Side-chain swaps in a minibinder against CsgC

The target is the curli assembly protein CsgC from Alphaproteobacteria, possibly a single domain of the full protein.

Target sequence: MTGALPASAAALLLLAPTTVTAMTDEPHALTLDVREDAGTIVVQLVGFAPEARQVSYALEVTGQSTSRHKGKTMLAAGTRAVLSTMRTTAGENWCVTLQAEEEGREPYEITQGSCTK

The site lies on the target's beta strands, chiefly the stretches from Ser67 to Lys70 and from Val82 to Thr89. The binder is an 80-residue miniprotein.

Starting binder sequence: NEFEFELPPQEARQFIEEILEDYSRENGIKRRLTEKQIEEIMEFINRFIERKLREDGEFEENEESRKEIKEAIVREYLGQ

Structure prediction before any mutation:
Amino acid sequence: MTGALPASAAALLLLAPTTVTAMTDEPHALTLDVREDAGTIVVQLVGFAPEARQVSYALEVTGQSTSRHKGKTMLAAGTRAVLSTMRTTAGENWCVTLQAEEEGREPYEITQGSCTK
Amino acid sequence: NEFEFELPPQEARQFIEEILEDYSRENGIKRRLTEKQIEEIMEFINRFIERKLREDGEFEENEESRKEIKEAIVREYLGQ
């Protein structure tokens, strides 16, 4: 057993590039556009991503009644798409909630209107 | 009481094309639709989903619901 081997250079494994701490503020691909129009609300689920990306969503619209639309789709790169348009009668206390997930990113939620805690 | 729903036209059109291909293969005939007929079926799809949202309060786009819509379209527009 000899300790005379010059193993230090060969034992220095090349350091792989370290992961960069992600401080990305990349906008979420899904957004809500809610407009009030003469006693109704118009809810549009809008998608945009710079690269093609699979998204899934659960959209809940509460006005005089509650409706839920769930789906999954592939957003085309760089193209704005309206994924769902809903129009319904609403009083002063309407609520729209989107639960969304994009491929490879943490799920998120967007709410608009008078949503209770 | 009033509720309206619309899918993106391009997605609805692609779904109709898939239905036509399946129908043609299953029946051994080539089925073609005019542009006007395609637009009528797109409206049918929107009203179908709208009815589900209004009556059931929920609609999920998945294999089961797509099969249900396909069967309704075949029955209403493609059966001869």

All structures and binding outcomes here are computed predictions, not measurements. In the starting model, the binder's first strand pairs through its backbone with target Thr85, Arg87 and Thr89, while its second strand and the flanking loops pair with target Arg68 and Lys70. Binder Phe3, Phe5 and Leu53 rest on the surface formed by target Ser67, His69 and Met86. Each variant is built on the best design so far, called the current lead, and compared with it. Swapped residues always belong to the binder.

The first variant swaps Leu53 to Met and Glu58 to Asp. Leu53, in the second helix, lies against target Ser67 and His69 and hydrogen-bonds to Ser67 through its backbone. Glu58, in the second strand, rests on target Arg68 and forms a salt bridge with Lys70. With these swaps, the modelled complex seems more loosely bound. Met53 touches His69 and Met86 but leaves Ser67, Asp58 keeps Arg68 but loses the salt bridge, and binder Phe3 comes off target Thr88. The shorter acid may not reach Lys70, though either swap could be responsible. The starting design remains the lead.

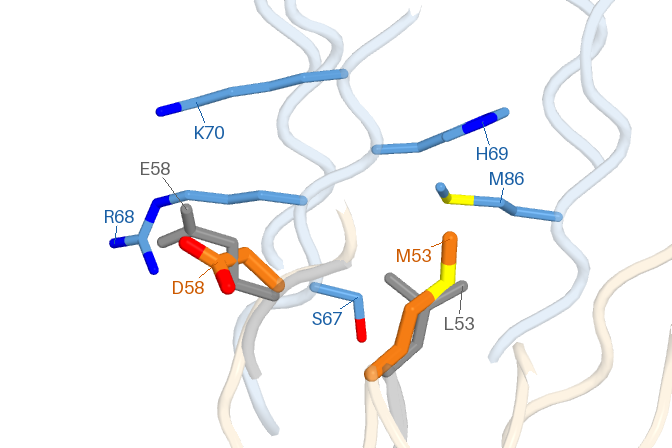
Leu53 to Met and Glu58 to Asp near target Ser67, Arg68, His69, Lys70 and Met86, with old side chains in gray, new ones in orange and target residues in blue. Each close-up shows one of several predicted models, with close polar atoms joined by dashes; the discussion ignores those that don't recur across predictions.

Next come Glu6 to Leu and Phe59 to Glu. Glu6 pairs backbone to backbone with target Thr85, and Phe59 does the same with Arg68 and Lys70. The prediction for this pair: a much worse binder. The model cannot place it reliably on the target, and both swaps are dropped. Since both old residues bind through the backbone, the contacts offer no direct explanation. Phe59 may support the binder's own fold in a way that a charged residue cannot.

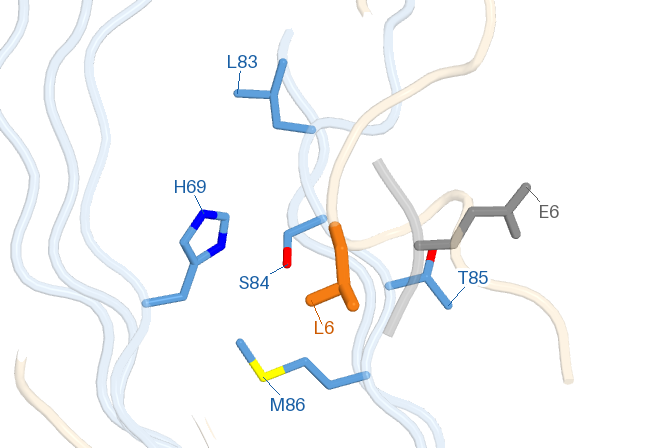
Glu6 to Leu, overlaid on the earlier design's pose, near target His69, Leu83, Ser84, Thr85 and Met86.

Another variant combines Glu11 to Ala with Glu61 to Met. Glu11, in the first helix, only grazes target Leu83. Glu61, in the loop after the second strand, lies against target His69, hydrogen-bonds to it and pairs with the backbone of Lys70. After these swaps, the binder is predicted to hold the target more loosely than the current lead does. Its position is uncertain, and the lead is unchanged. Methionine cannot replace a carboxylate as a partner for histidine, which is a plausible cause, but Ala11 may contribute too.

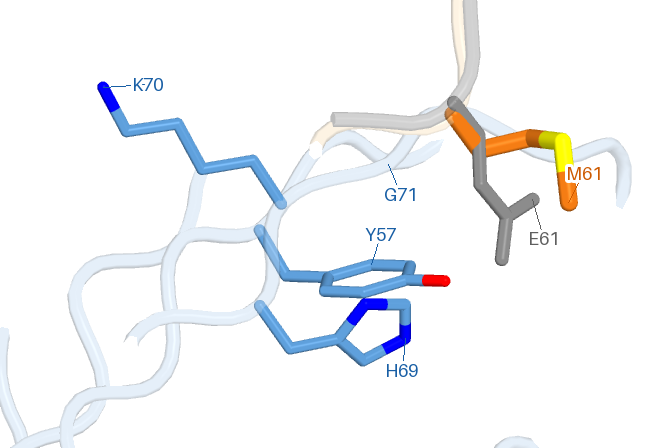
Glu61 to Met beside target Tyr57, His69, Lys70 and Gly71.

In the first strand, Glu2 to Leu is paired with Phe5 to Met. The backbone of Glu2 hydrogen-bonds to target Thr88 and Thr89, and the Phe5 ring sits on His69 and Met86. The computed effect is a reduction in affinity. Leu2 only brushes Arg87, Thr88 and Thr89, while Met5 keeps the ring's partners. Binder Phe3 gains target Val61, Ser65 and Thr66, and Leu53 leaves His69. The strand's end may have loosened, or flexible methionine may fit less well than a flat ring. Neither swap is kept.

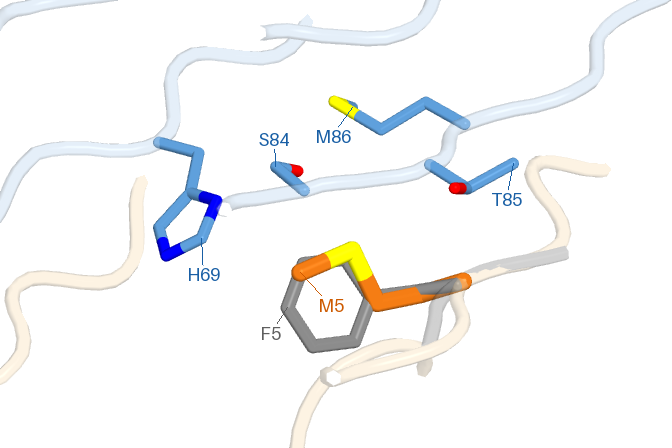
Phe5 to Met among target His69, Ser84, Thr85 and Met86.

The next variant swaps Phe3 to Ile and Glu61 to Ile. Phe3 covers target Ser67, Met86 and Thr88, and Glu61 engages His69 and the Lys70 backbone. Think of this pair as a large downgrade to predicted binding. No dependable arrangement of the complex emerges, so the lead stands. Isoleucine offers less reach than phenylalanine and, like methionine, lacks the acid that meets His69. Either loss could matter.

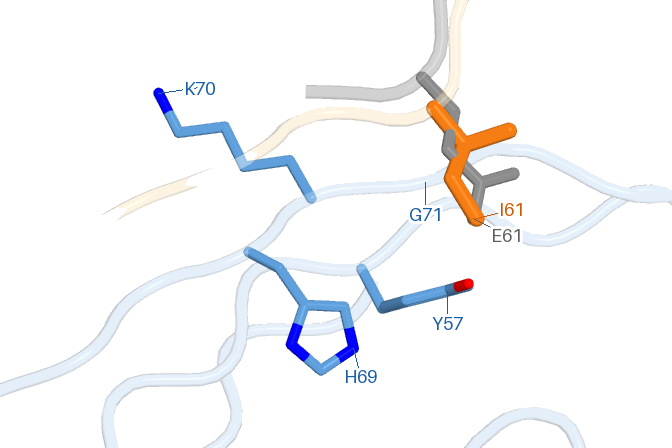
Glu61 to Ile beside target Tyr57, His69, Lys70 and Gly71.

Glu58 to Tyr and Phe59 to Asn change neighbors in the second strand, where the Glu58 side chain and the Phe59 backbone both meet target Arg68 and Lys70. The binder bearing them is expected to stick far worse than the current lead. Its placement is unreliable, and the swaps are discarded. Phe59 has again given way to a polar residue, which fits a structural role for the ring, although Tyr58 also removes the acid facing Lys70.

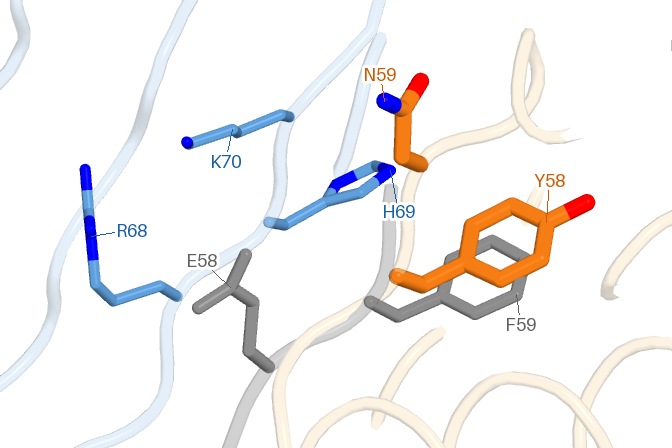
Glu58 to Tyr and Phe59 to Asn, overlaid on the earlier design's pose, beside target Arg68, His69 and Lys70.

Glu58 to Arg is tried alone, reversing the charge that lies against target Arg68 and bridges to Lys70. With this swap, the predicted complex seems far more loosely bound. The model finds no convincing way to seat the binder, and Glu58 stays. Repulsion is the likely reason, since the arginine would sit beside the target's own positive side chains.

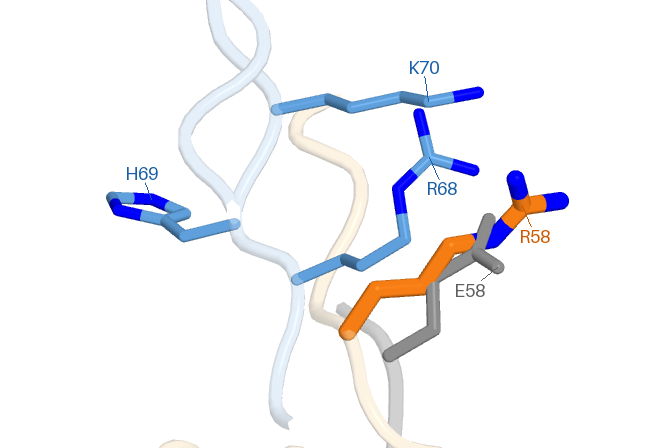
Glu58 to Arg, overlaid on the earlier design's pose, facing target Arg68, His69 and Lys70.

Phe5 to Pro replaces the ring that rests on target His69 and Met86. The model's verdict: a much worse binder. It has no trustworthy position on the target and is set aside. Proline removes the broad aromatic surface, lacks a backbone NH and restricts backbone shape, so it probably disturbs both the packing and the strand that pairs with the target.

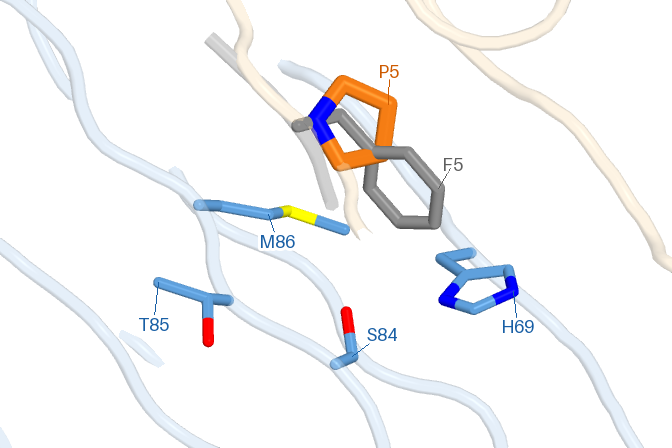
Phe5 to Pro, overlaid on the earlier design's pose, near target His69, Ser84, Thr85 and Met86.

Glu2 to Asn changes a residue that holds target Thr88 and Thr89 through its backbone. After this swap, the binder is predicted to grip the target more tightly than the current lead does. The Asn2 side chain hydrogen-bonds to both threonines and to the backbone of Thr89. Binder Phe3 gains target Val61, Ser65 and Thr66, while Phe5 leaves Met86 and Leu53 leaves His69. A short amide that both donates and accepts hydrogen bonds plausibly suits this hydroxyl-rich spot. The variant becomes the current lead.

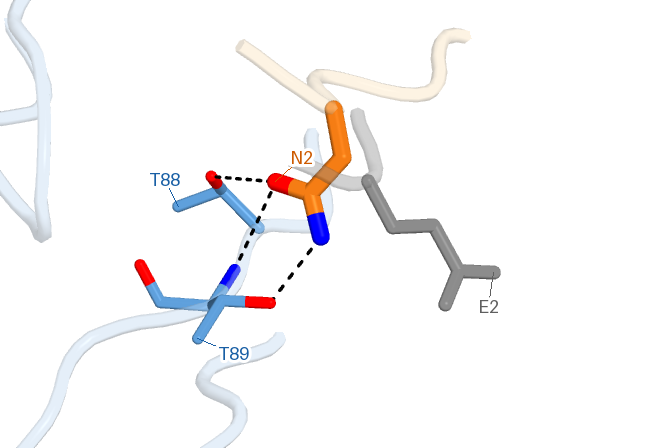
Glu2 to Asn beside target Thr88 and Thr89.

On that background come Glu6 to Lys and Pro8 to Gly. Glu6 pairs with the backbone of target Thr85, and Pro8, in the following loop, rests on Val82 and Leu83. The computed effect is a gain in affinity. Lys6 keeps the Thr85 pairing, and Gly8 forms a backbone hydrogen bond with Leu83. Binder Glu11 now touches and hydrogen-bonds to target Thr73, and Phe5 regains Met86. Asn2 loses its side-chain bonds to Thr88 and the Thr89 backbone, and Phe3 leaves Val61. Glycine's flexibility and free NH may let the strand pairing run further, though the swaps are not tested separately. Both enter the lead.

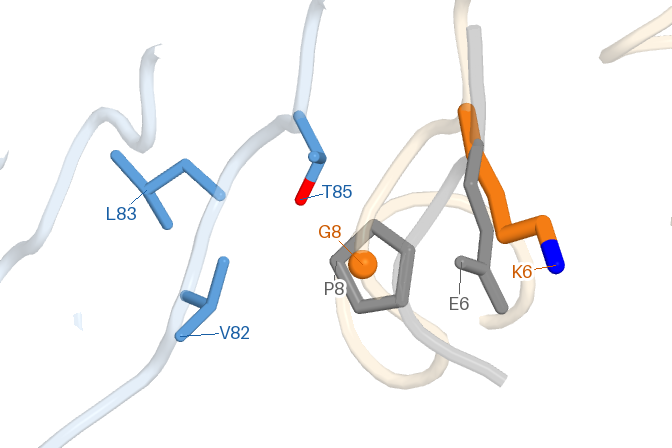
Pro8 to Gly and Glu6 to Lys along target Val82, Leu83 and Thr85.

The next variant swaps Asn46 to Ser in the second helix and Gly79 to Ser near the chain's end. Neither old residue has a lasting contact with the target. Think of this pair as an upgrade to predicted binding. The serines stay clear of the target too, so the contacts do not explain the gain, which may come indirectly through the binder's fold. This variant takes over as the current lead.

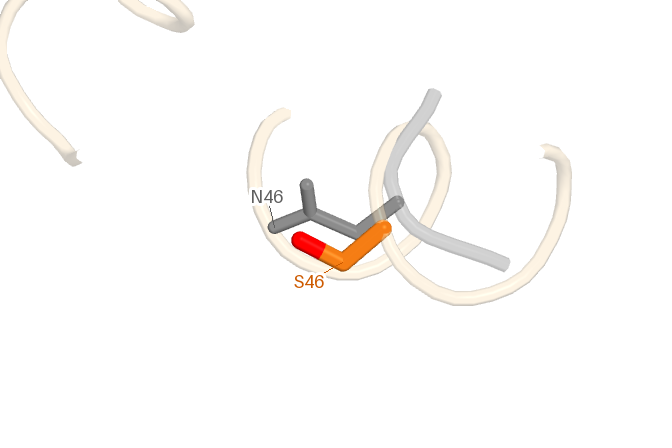
Asn46 to Ser, with no target residue close enough to be drawn.

Asn2 to Thr returns to the start of the first strand, where Asn2 now pairs only with the backbone of target Thr89. The binder bearing this swap is expected to stick about as well as the current lead. Thr2 keeps that pairing and adds hydrogen bonds to Thr88 and Thr89. Such bonds may do little more than replace bonds to water. Asn2 is retained.

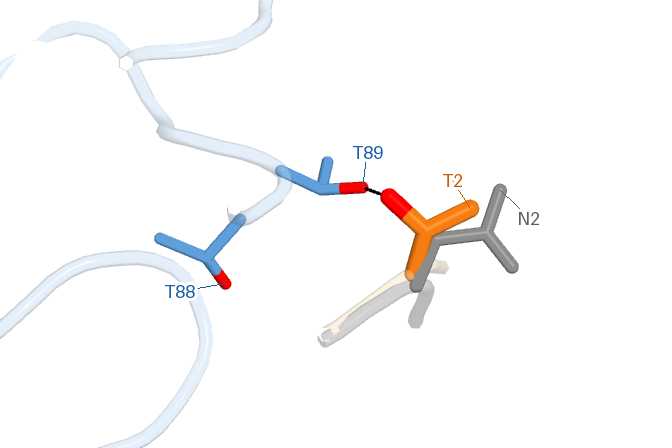
Asn2 to Thr beside target Thr88 and Thr89.

Asn2 to His is then combined with Glu11 to Gln. Asn2 pairs with target Thr89, while Glu11 lies on Thr73 and Leu83 and hydrogen-bonds to Thr73. With these swaps, the modelled complex seems about as tightly bound. His2 keeps the pairing and adds bonds from its backbone to Thr88 and Thr89. Gln11 keeps the packing but loses the hydrogen bond. Both positions appear to tolerate other polar residues, unless opposite effects cancel. The lead does not change.

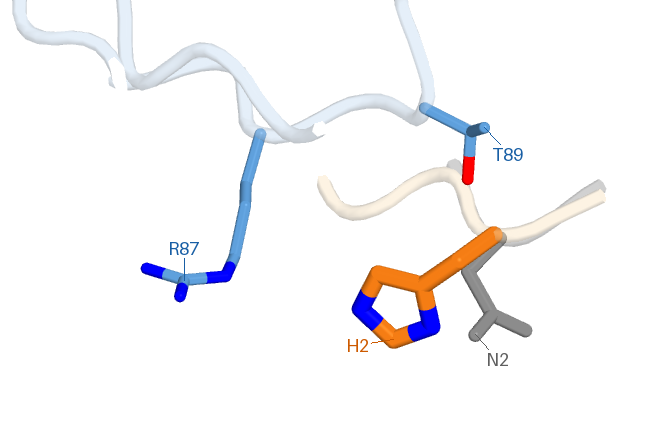
Asn2 to His near target Arg87 and Thr89.

Another variant pairs Lys6 to Glu with Glu58 to Phe. Lys6 holds the backbone of target Thr85, and Glu58 rests on Arg68, with no salt bridge to Lys70 in this lead. The prediction: essentially no change in binding. Glu6 keeps the backbone bond, Phe58 lies against Arg68 and Lys70, and binder Glu4 gains a salt bridge with target Arg87. An aromatic face can sit favorably against positive side chains, so an acid at position 58 seems dispensable here. The lead keeps Lys6 and Glu58.

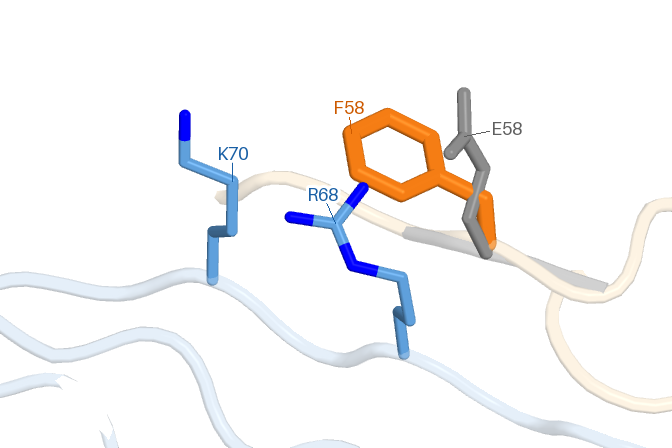
Glu58 to Phe beside target Arg68 and Lys70.

Glu4 to Val alters a first-strand residue that pairs with the backbone of target Arg87 and lies along that arginine. After this swap, the binder is predicted to hold on far more loosely than the current lead does. The model cannot settle on a placement, and Glu4 stays. Valine normally suits strands, so the likelier cause is the loss of a long, negative side chain beside Arg87, even though the lead shows no salt bridge there.

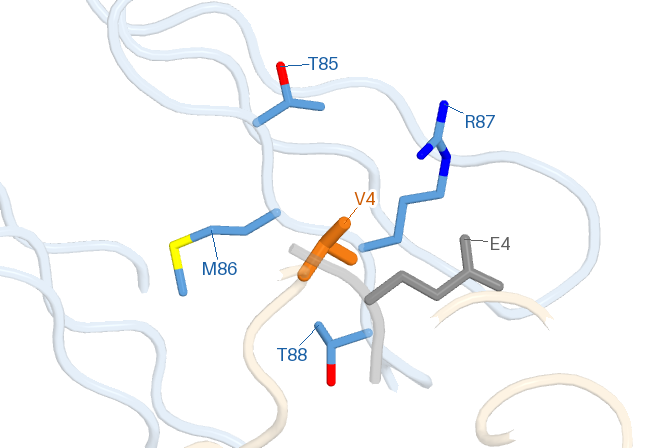
Glu4 to Val near target Thr85, Met86, Arg87 and Thr88.

Glu4 to Tyr comes together with Phe5 to Gly. Glu4 runs alongside target Arg87, and Phe5 now covers His69, Ser84 and Met86. The computed effect is a large reduction in affinity. The binder's position is again uncertain, and neither swap is kept. Tyrosine removes the charge, as valine does, while glycine strips away the ring and favors strands poorly. Either could account for the loss.

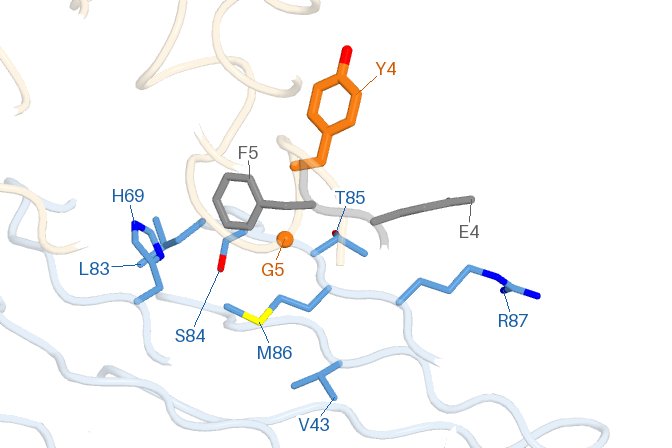
Phe5 to Gly and Glu4 to Tyr, overlaid on the earlier design's pose, near target His69, Ser84, Met86 and Arg87.

The best design overall carries Glu2 to Asn, Glu6 to Lys, Pro8 to Gly, Asn46 to Ser and Gly79 to Ser. It is predicted to bind far better than the starting design, and its interface is modelled with confidence.

Final binder sequence: NNFEFKLGPQEARQFIEEILEDYSRENGIKRRLTEKQIEEIMEFISRFIERKLREDGEFEENEESRKEIKEAIVREYLSQ

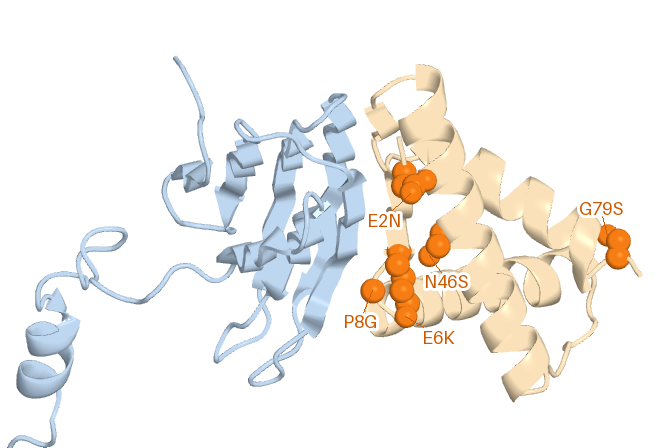
The whole final complex, with the target in pale blue, the binder in pale orange and side chains that differ from the start as orange spheres.

For this target, the predictions favor a binder that pairs with both strands of the site. Binder positions 2, 4, 6 and 8 follow the target backbone from Thr89 to Leu83, and positions 57, 59 and 61 hold Arg68 and Lys70. Between them, the models favor keeping Phe3, Phe5 and Leu53 over target Ser67, His69 and Met86. They also favor a long acid at position 4 beside Arg87. Glu61 against His69 and Phe59 look worth keeping, though neither is changed alone, and the same caution applies to the benefit of Gly8.

There is more freedom elsewhere. Position 2 accepts Asn, Thr or His, position 6 Lys or Glu, position 11 Glu or Gln, and position 58 Glu or Phe. The clearest things to avoid, by these predictions, are arginine at position 58 facing target Arg68 and Lys70, proline at position 5 within the pairing strand, and valine in place of the acid at position 4.